The target is nucleotide-binding protein PP_0949.

Target sequence: MRLIIVSGRSGSGKSTALDVLEDSGFYCIDNLPAGLLPQLAENALINTELLQPKVAVSIDARNLPSHLMRFPELLEEARARHIQCDVLYLDADEEVLLKRFSETRRRHPLTNANRSLAEAIRVESDLLGPIADLADLKIDTTNLNLYQLRDSIKLRLLNQPEPGTAFLVESFGFKRGMPVDADLVFDVRCLPNPYWKPELREHSGLDQPVIDYLAAQPDVEDMYNDISSYLLKWLPRFAASNRAYVTIAIGCTGGHHRSVYITERLGRQLQQTLKNVQVRHRDL

Starting minibinder: MSFEEIFDKYFKEFDEALKSPGVTPEVLEKIKENMLRDAKDLDEDEKEYFLNMAKLYRFLYDLYVKR

Folding the sequences together gives this model.
Amino acid sequence: MRLIIVSGRSGSGKSTALDVLEDSGFYCIDNLPAGLLPQLAENALINTELLQPKVAVSIDARNLPSHLMRFPELLEEARARHIQCDVLYLDADEEVLLKRFSETRRRHPLTNANRSLAEAIRVESDLLGPIADLADLKIDTTNLNLYQLRDSIKLRLLNQPEPGTAFLVESFGFKRGMPVDADLVFDVRCLPNPYWKPELREHSGLDQPVIDYLAAQPDVEDMYNDISSYLLKWLPRFAASNRAYVTIAIGCTGGHHRSVYITERLGRQLQQTLKNVQVRHRDL
Amino acid sequence: MSFEEIFDKYFKEFDEALKSPGVTPEVLEKIKENMLRDAKDLDEDEKEYFLNMAKLYRFLYDLYVKR
Repeated sequence: MRLIIVSGRSGSGKSTALDVLEDSGFYCIDNLPAGLLPQLAENALINTELLQPKVAVSIDARNLPSHLMRFPELLEEARARHIQCDVLYLDADEEVLLKRFSETRRRHPLTNANRSLAEAIRVESDLLGPIADLADLKIDTTNLNLYQLRDSIKLRLLNQPEPGTAFLVESFGFKRGMPVDADLVFDVRCLPNPYWKPELREHSGLDQPVIDYLAAQPDVEDMYNDISSYLLKWLPRFAASNRAYVTIAIGCTGGHHRSVYITERLGRQLQQTLKNVQVRHRDL
Repeated sequence: MSFEEIFDKYFKEFDEALKSPGVTPEVLEKIKENMLRDAKDLDEDEKEYFLNMAKLYRFLYDLYVKR
């Protein structure tokens, strides 16, 4: 059995995540009673030789608070059944959640006569803390539209050709914010910047003119060698520590040139020795 | 009945039914009907919680007994 637990604050994108999982063959249960996690996992071992059920459940602030507080022990009981169990936590900045609710006219599950929407969102954070702390994968949906969220779910959860740790090497631009879900961040802004060459400005780190420029720079090669040596040494050890997901983020100012070039090159090199390596260019 | 009283009662009934060698979809549906009747005065989110509990026990029946 493969079990995905989807959690997050209201408006973070949980229903979209469940829709993507259902479209890919998961049996989906919205608002699962958290107290039933061990029973779900216990029964998942029946007749595993012929059928490996794929199940996705959401567990959020609609649950009984006493069960949410016990989530760490309930998850441990479920994992004792030797199933593949991943916790996905979706979130967004409070201002974005407020805007989404004002536009959708949906009622927040924790609002009442004595609690505003903003207060409900903050209470929801506290109630979901035990789940957020145990998440195997966190996705910040603040700057994602519907299609980008769907693509993130597919990339991170569904594009797993082999068992083991899923590695993502991701380029980004600091001007669009650092990815809060990255486990390792490498800042490469000190490297020569192709942006100051007008003929290169409209190109990206995927285009040959930018590749040729950066490949000729000794500082770029030196930085690449340090980053690649670190990752080749330590990523296998992260995999051995039973981590389900590891994200390596490479950042420059715009996320178009230096970070893209380095990320593509790292991805190709890591794929030679590690399984389940994906590459993403967030700001392209 | 309070949310917690309904949960504790029907969690026990569903669990016992699923462990019974005579369990059928009709038995599970009867437990669901009784549970929703006891939950009739709860708010819509609390009623939805119990609907999903019944869906889970039907899924477990299909997984456990259908074989």

All structures and outcomes here are computed, so each verdict comes from a predicted interface and none from an assay.

The first variant is E48Q. Glu48, on the binder's third helix, sits close to the like-charged Asp30 of the target. According to the structural model, the swap leaves binding essentially unaffected. Gln48 removes the charge but finds no steady partner, which suggests that the repulsion costs little. The starting design stays as the reference, the best design so far and the one on which each variant is built.

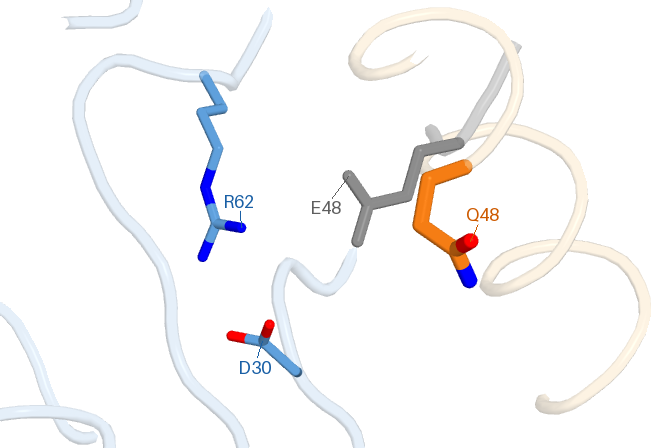
E48Q near target Asp30 and Arg62, with the old side chain in gray, the new one in orange and target residues in blue. These views use one predicted model apiece and draw its polar contacts as dashes; the text counts only contacts that most of the models share.

F59Y+Y64K changes two aromatic residues on the third helix. Phe59 rests against target Tyr27 and Val55, both on strands, while Tyr64 lies on target Ile46. The prediction classes the pair as affinity-enhancing, and it becomes the reference. Tyr59 keeps the same partners, and Lys64 has no steady contact. Elsewhere in the binder, Tyr49 reaches target His67, Asn52 hydrogen-bonds to the backbone of target Asn31, and Met53 meets target Leu36 as Tyr57 leaves it. The helix may be seating itself better, but neither swap can take the credit alone.

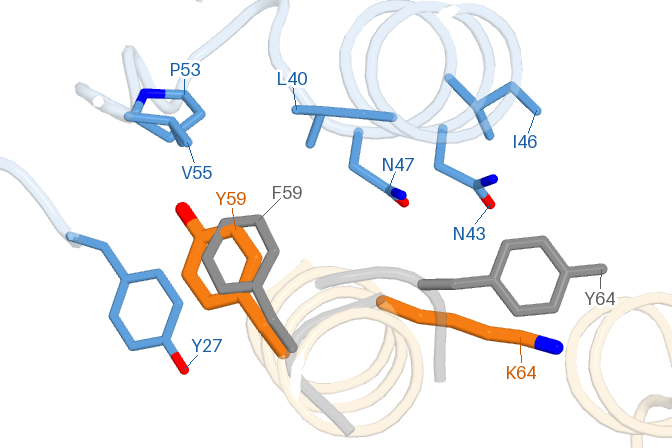
F59Y+Y64K with target Tyr27, Ile46, Val55 and their neighbors.

In L18F the swap is on the binder's first helix, where Leu18 only grazes target Asn43. With it installed, the design is expected to be a superior binder, and it takes over as the reference. Phe18 lies against Asn43, plausibly because the ring spans a gap that leucine leaves open. The binder's Phe7, Asn52 and Lys55 also gain contacts with target Pro33, Ile29 and Tyr27, respectively, although Tyr49 slips off target His67 and Arg67 loosens from target Ile46.

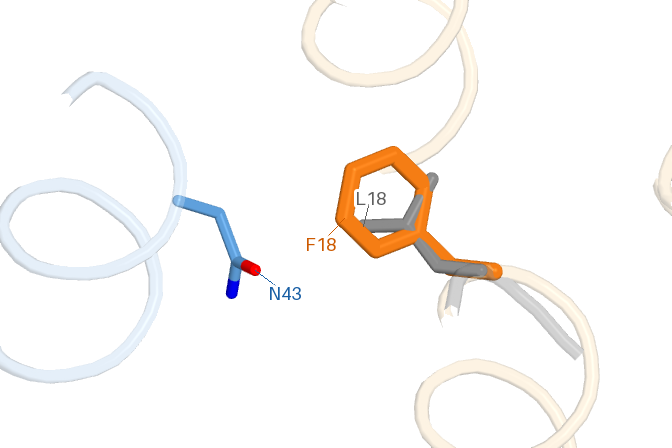
L18F beside target Asn43.

F18M+L56H replaces that ring on Asn43 together with the binder's Leu56, which nestles among target Ile29, Leu32, Leu36 and Leu40. Following these swaps, the target is predicted to be bound far worse than by the reference, so both are dropped. The model cannot place the binder with confidence, leaving no new contacts to read. A polar imidazole should be a poor match for such an aliphatic patch, though losing Phe18 may contribute too.

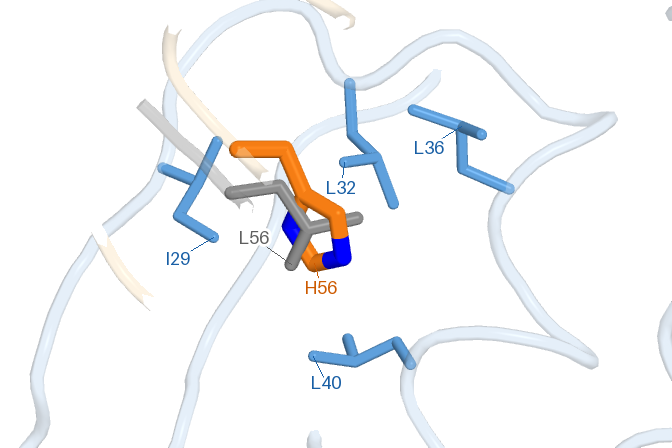
The L56H swap among target Ile29, Leu32, Leu36 and Leu40.

I6V+E13K alters two residues of the first helix, neither in steady contact with the target. Introducing the pair lowers the predicted affinity, and the reference stands. Val6 and Lys13 also stay clear of the target, but the binder's Tyr49 loses a hydrogen bond to the backbone of target Leu64. The contacts do not explain how these swaps cause that. Altered packing or charge within the binder is one possibility.

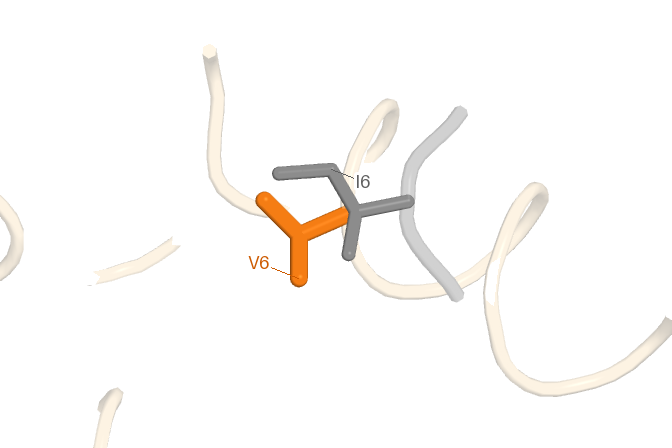
The I6V swap, with no target residue near enough to draw.

L60F enlarges a side chain on the third helix that touches target Leu40 and Asn43. This variant probably binds less strongly, by the model's estimate, and is set aside. Phe60 keeps both partners, and the binder's Asp15 picks up target Gln39. However, Leu56, one turn away, loses target Leu32 and Leu40, and Tyr49 loses its hydrogen bond to the target's Leu64 backbone. The ring seems to disturb its neighbor's fit in the hydrophobic patch.

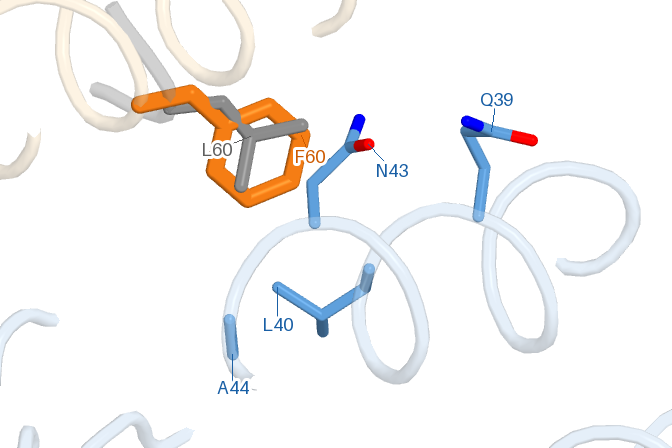
L60F with target Gln39, Leu40, Asn43 and Ala44.

R67Q changes the binder's C-terminal residue, an arginine that just brushes target Ile46. In the structural model, binding is about the same, and the swap is not kept. Gln67 does contact target Ile46 and Asn47, and it hydrogen-bonds to the Ile46 backbone. At a chain end, which is likely to be mobile and wet, such contacts may do little more than replace those with water.

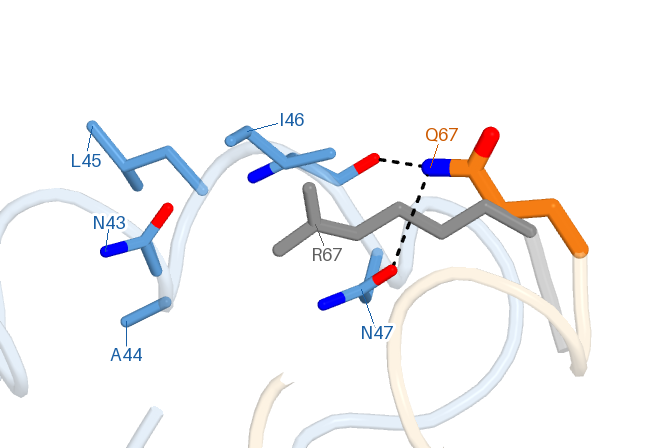
R67Q alongside the target stretch from Asn43 to Asn47.

F11L trims a ring on the first helix that lies against target Leu36 and Gln39. The swap comes out as affinity-neutral in the prediction, so Phe11 stays. Leu11 holds the same partners, while the binder's Phe7 reaches target Gly35 and its Lys19 forms a salt bridge with target Glu42. This face of the target helix appears to accept an aliphatic side chain as readily as an aromatic one, and the salt bridge brings no evident net gain.

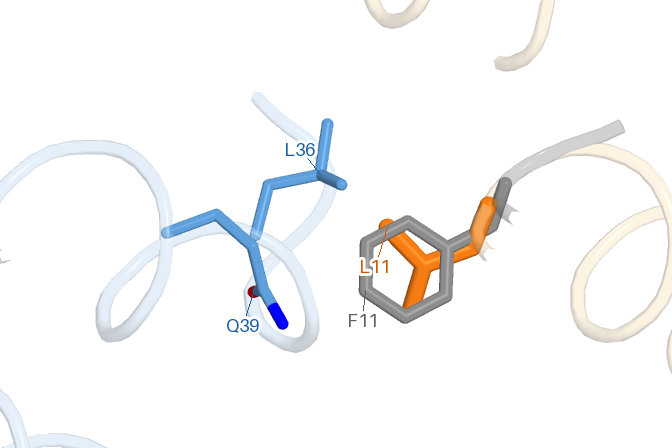
F11L against target Leu36 and Gln39.

F3L makes the same exchange near the binder's N-terminus, where Phe3 sits on Leu64 in a target loop. With leucine in place, the model expects a superior binder, and this becomes the reference. Leu3 still contacts Leu64, and now the binder's Glu4 hydrogen-bonds to target Ser66 and Phe7 settles against target Gly35. The smaller side chain may let this end of the helix approach more closely.

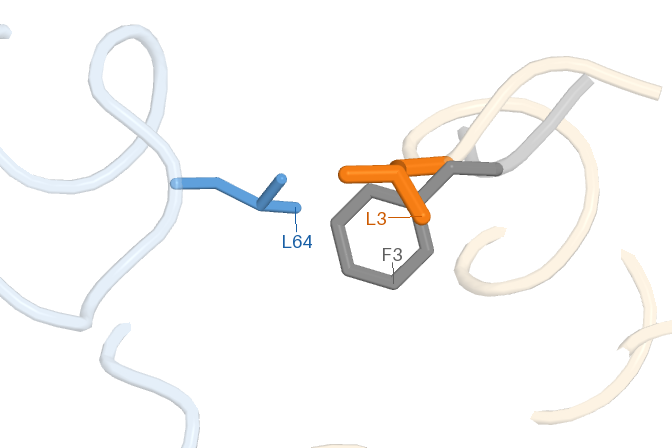
F3L next to target Leu64.

K64L puts a hydrophobic residue back at binder position 64, where the lysine has no steady target contact. After the swap, the target is predicted to be bound about as well as by the reference, which keeps its lysine. Leu64 reaches target Ile46, as the original tyrosine did. As with Gln67, touching Ile46 seems to be worth little.

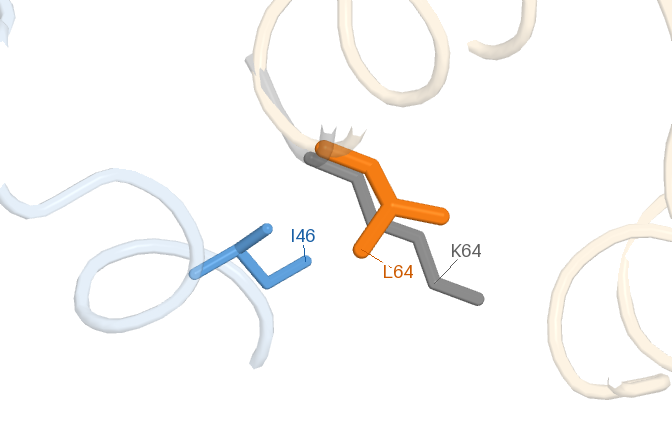
K64L beside target Ile46.

L60F now returns in the background that carries Leu3, where the binder's Leu60 contacts only target Asn43. Introducing the ring lowers the computed affinity here too, and Leu60 is retained. Phe60 reaches target Leu40 as well as Asn43, but the binder's Leu56 again loses Leu40. Its Lys55 also gives up both target Ile29 and a hydrogen bond to the backbone of target Cys28. In both backgrounds, then, the extra bulk appears to compete with Leu56 for space.

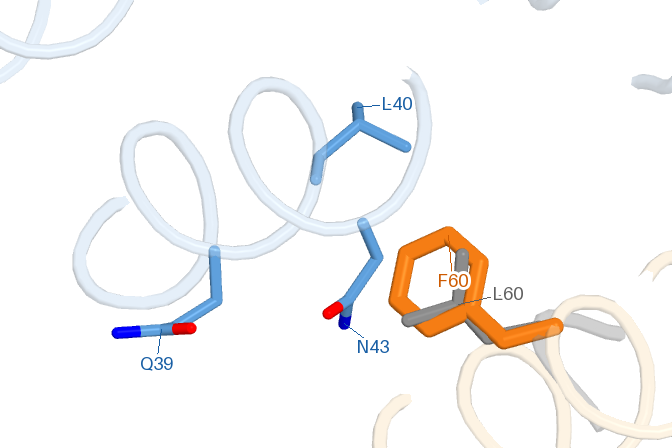
L60F in the Leu3 background, with target Gln39, Leu40 and Asn43.

L56N changes the binder's Leu56 on its own, in its seat among target Ile29, Leu32, Leu36 and Leu40. The variant is predicted to bind far less strongly and is discarded. Asn56 keeps Leu32 and Leu36 and hydrogen-bonds to target Gln39, but it loses Ile29 and Leu40, and the neighboring Lys55 comes off Ile29 too. Asparagine is not much smaller than leucine, so polarity is the likely problem: an amide is costly to bury against hydrocarbon, and the new hydrogen bond does not seem to repay that.

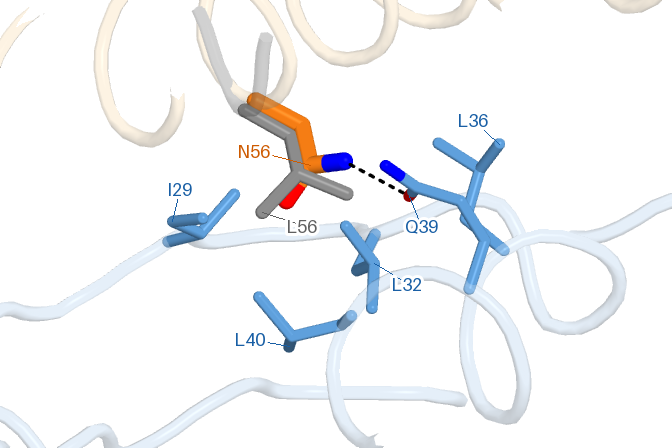
L56N among target Ile29, Leu32, Leu36, Gln39 and Leu40.

D41E lengthens an acidic side chain in a binder loop that has no steady contact with the target. According to the model, binding is unaffected, and the reference is unchanged. Glu41 makes no steady contact either, so a neutral result fits a swap that conserves charge away from the interface.

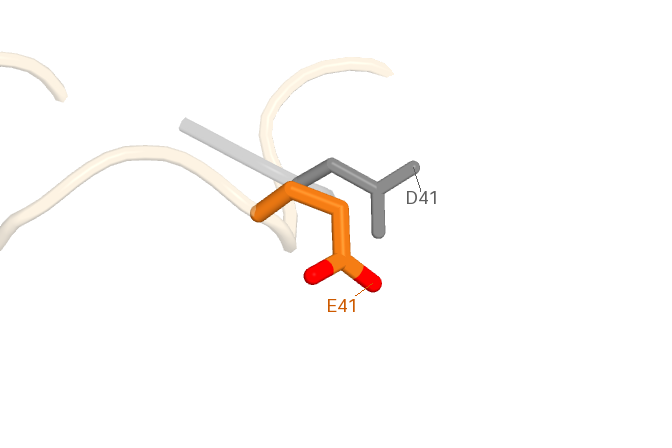
D41E, with no target residue close enough to show.

Y61F removes the hydroxyl from a tyrosine on the third helix that likewise has no lasting target partner. Its predicted class is affinity-neutral, and it is not carried forward. Phe61 stays off the target. The binder's Asp15 loses its hydrogen bond to target Gln39, which suggests that this bond is dispensable.

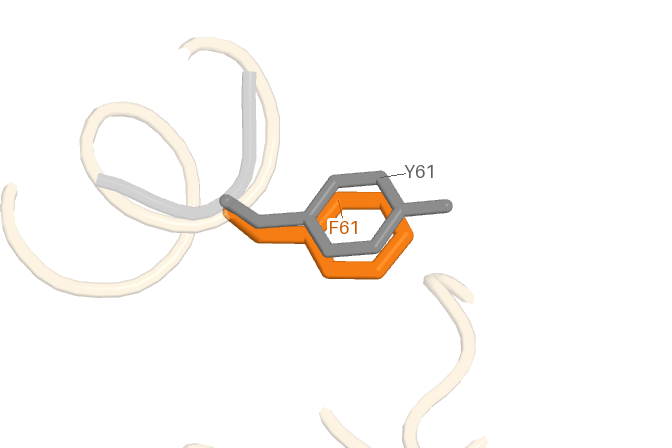
Y61F, with no target residue within drawing range.

F7V+L56Y shrinks one binder side chain and enlarges another. Phe7 covers target Pro33, Gly35, Leu36 and His67, and Leu56 fills the patch formed by target Ile29, Leu32, Leu36 and Leu40. With both swaps installed, the design is expected to be a far inferior binder, and the reference holds. Val7 abandons the ring's partners and touches only target Leu64. Tyr56 hydrogen-bonds to the Leu40 backbone and keeps the patch except for Leu32. The binder's Asn52 loses target Ile29, and its Lys55 loses target Tyr27 and the Cys28 backbone bond. Valine may be too short, and tyrosine too bulky and polar, but their effects cannot be separated.

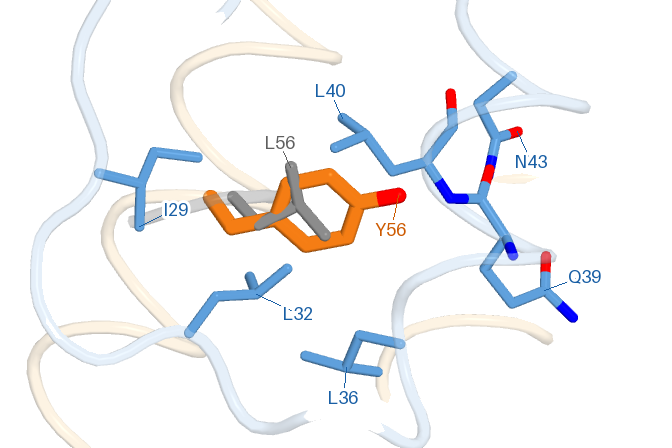
The L56Y swap with target Ile29, Leu32, Leu36, Gln39, Leu40 and Asn43.

The best design overall carries F3L+L18F+F59Y+Y64K. It is predicted to bind far better than the starting design, with a confidently modelled interface.

Final sequence: MSLEEIFDKYFKEFDEAFKSPGVTPEVLEKIKENMLRDAKDLDEDEKEYFLNMAKLYRYLYDLKVKR

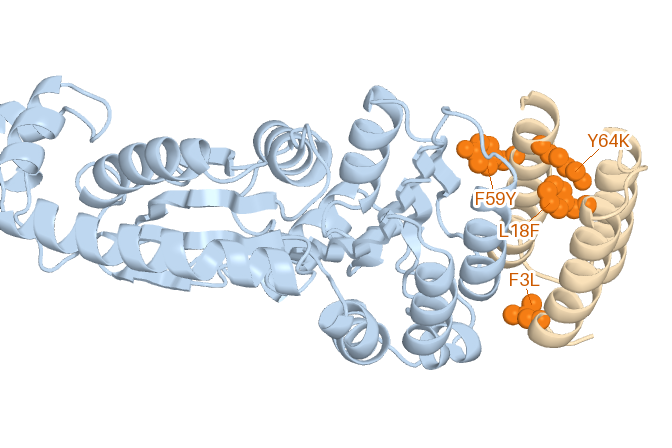
The final complex, with the target in pale blue, the binder in pale orange and the side chains that differ from the start as orange spheres.

For this target, the predictions favor a binder that covers the hydrophobic patch of Ile29, Leu32, Leu36 and Leu40 with a snug aliphatic side chain, here Leu56. Asparagine alone is very costly there, and both pairs containing histidine or tyrosine fare badly. Binder position 60 does better with leucine than with phenylalanine. Along the same helix, the best model has Asn52 and Lys55 hydrogen-bonding to the target backbone at Cys28, Asp30 and Asn31, Tyr49 bonding to target Asn63 and His67, and Tyr59 lying over target Tyr27 and Val55. None of these residues is tested in isolation.

On the first helix, the predictions favor leucine at position 3 against target Leu64, phenylalanine at 18 against target Asn43, and either at 11. The broad ring of Phe7 looks worth keeping, though it is replaced only as part of a pair. Extra contacts near target Ile46, a salt bridge to target Glu42 and removal of the charge near target Asp30 bring no clear predicted gain. The main things to avoid are polar groups in the central patch and bulk that crowds Leu56, even when the swap adds a contact of its own.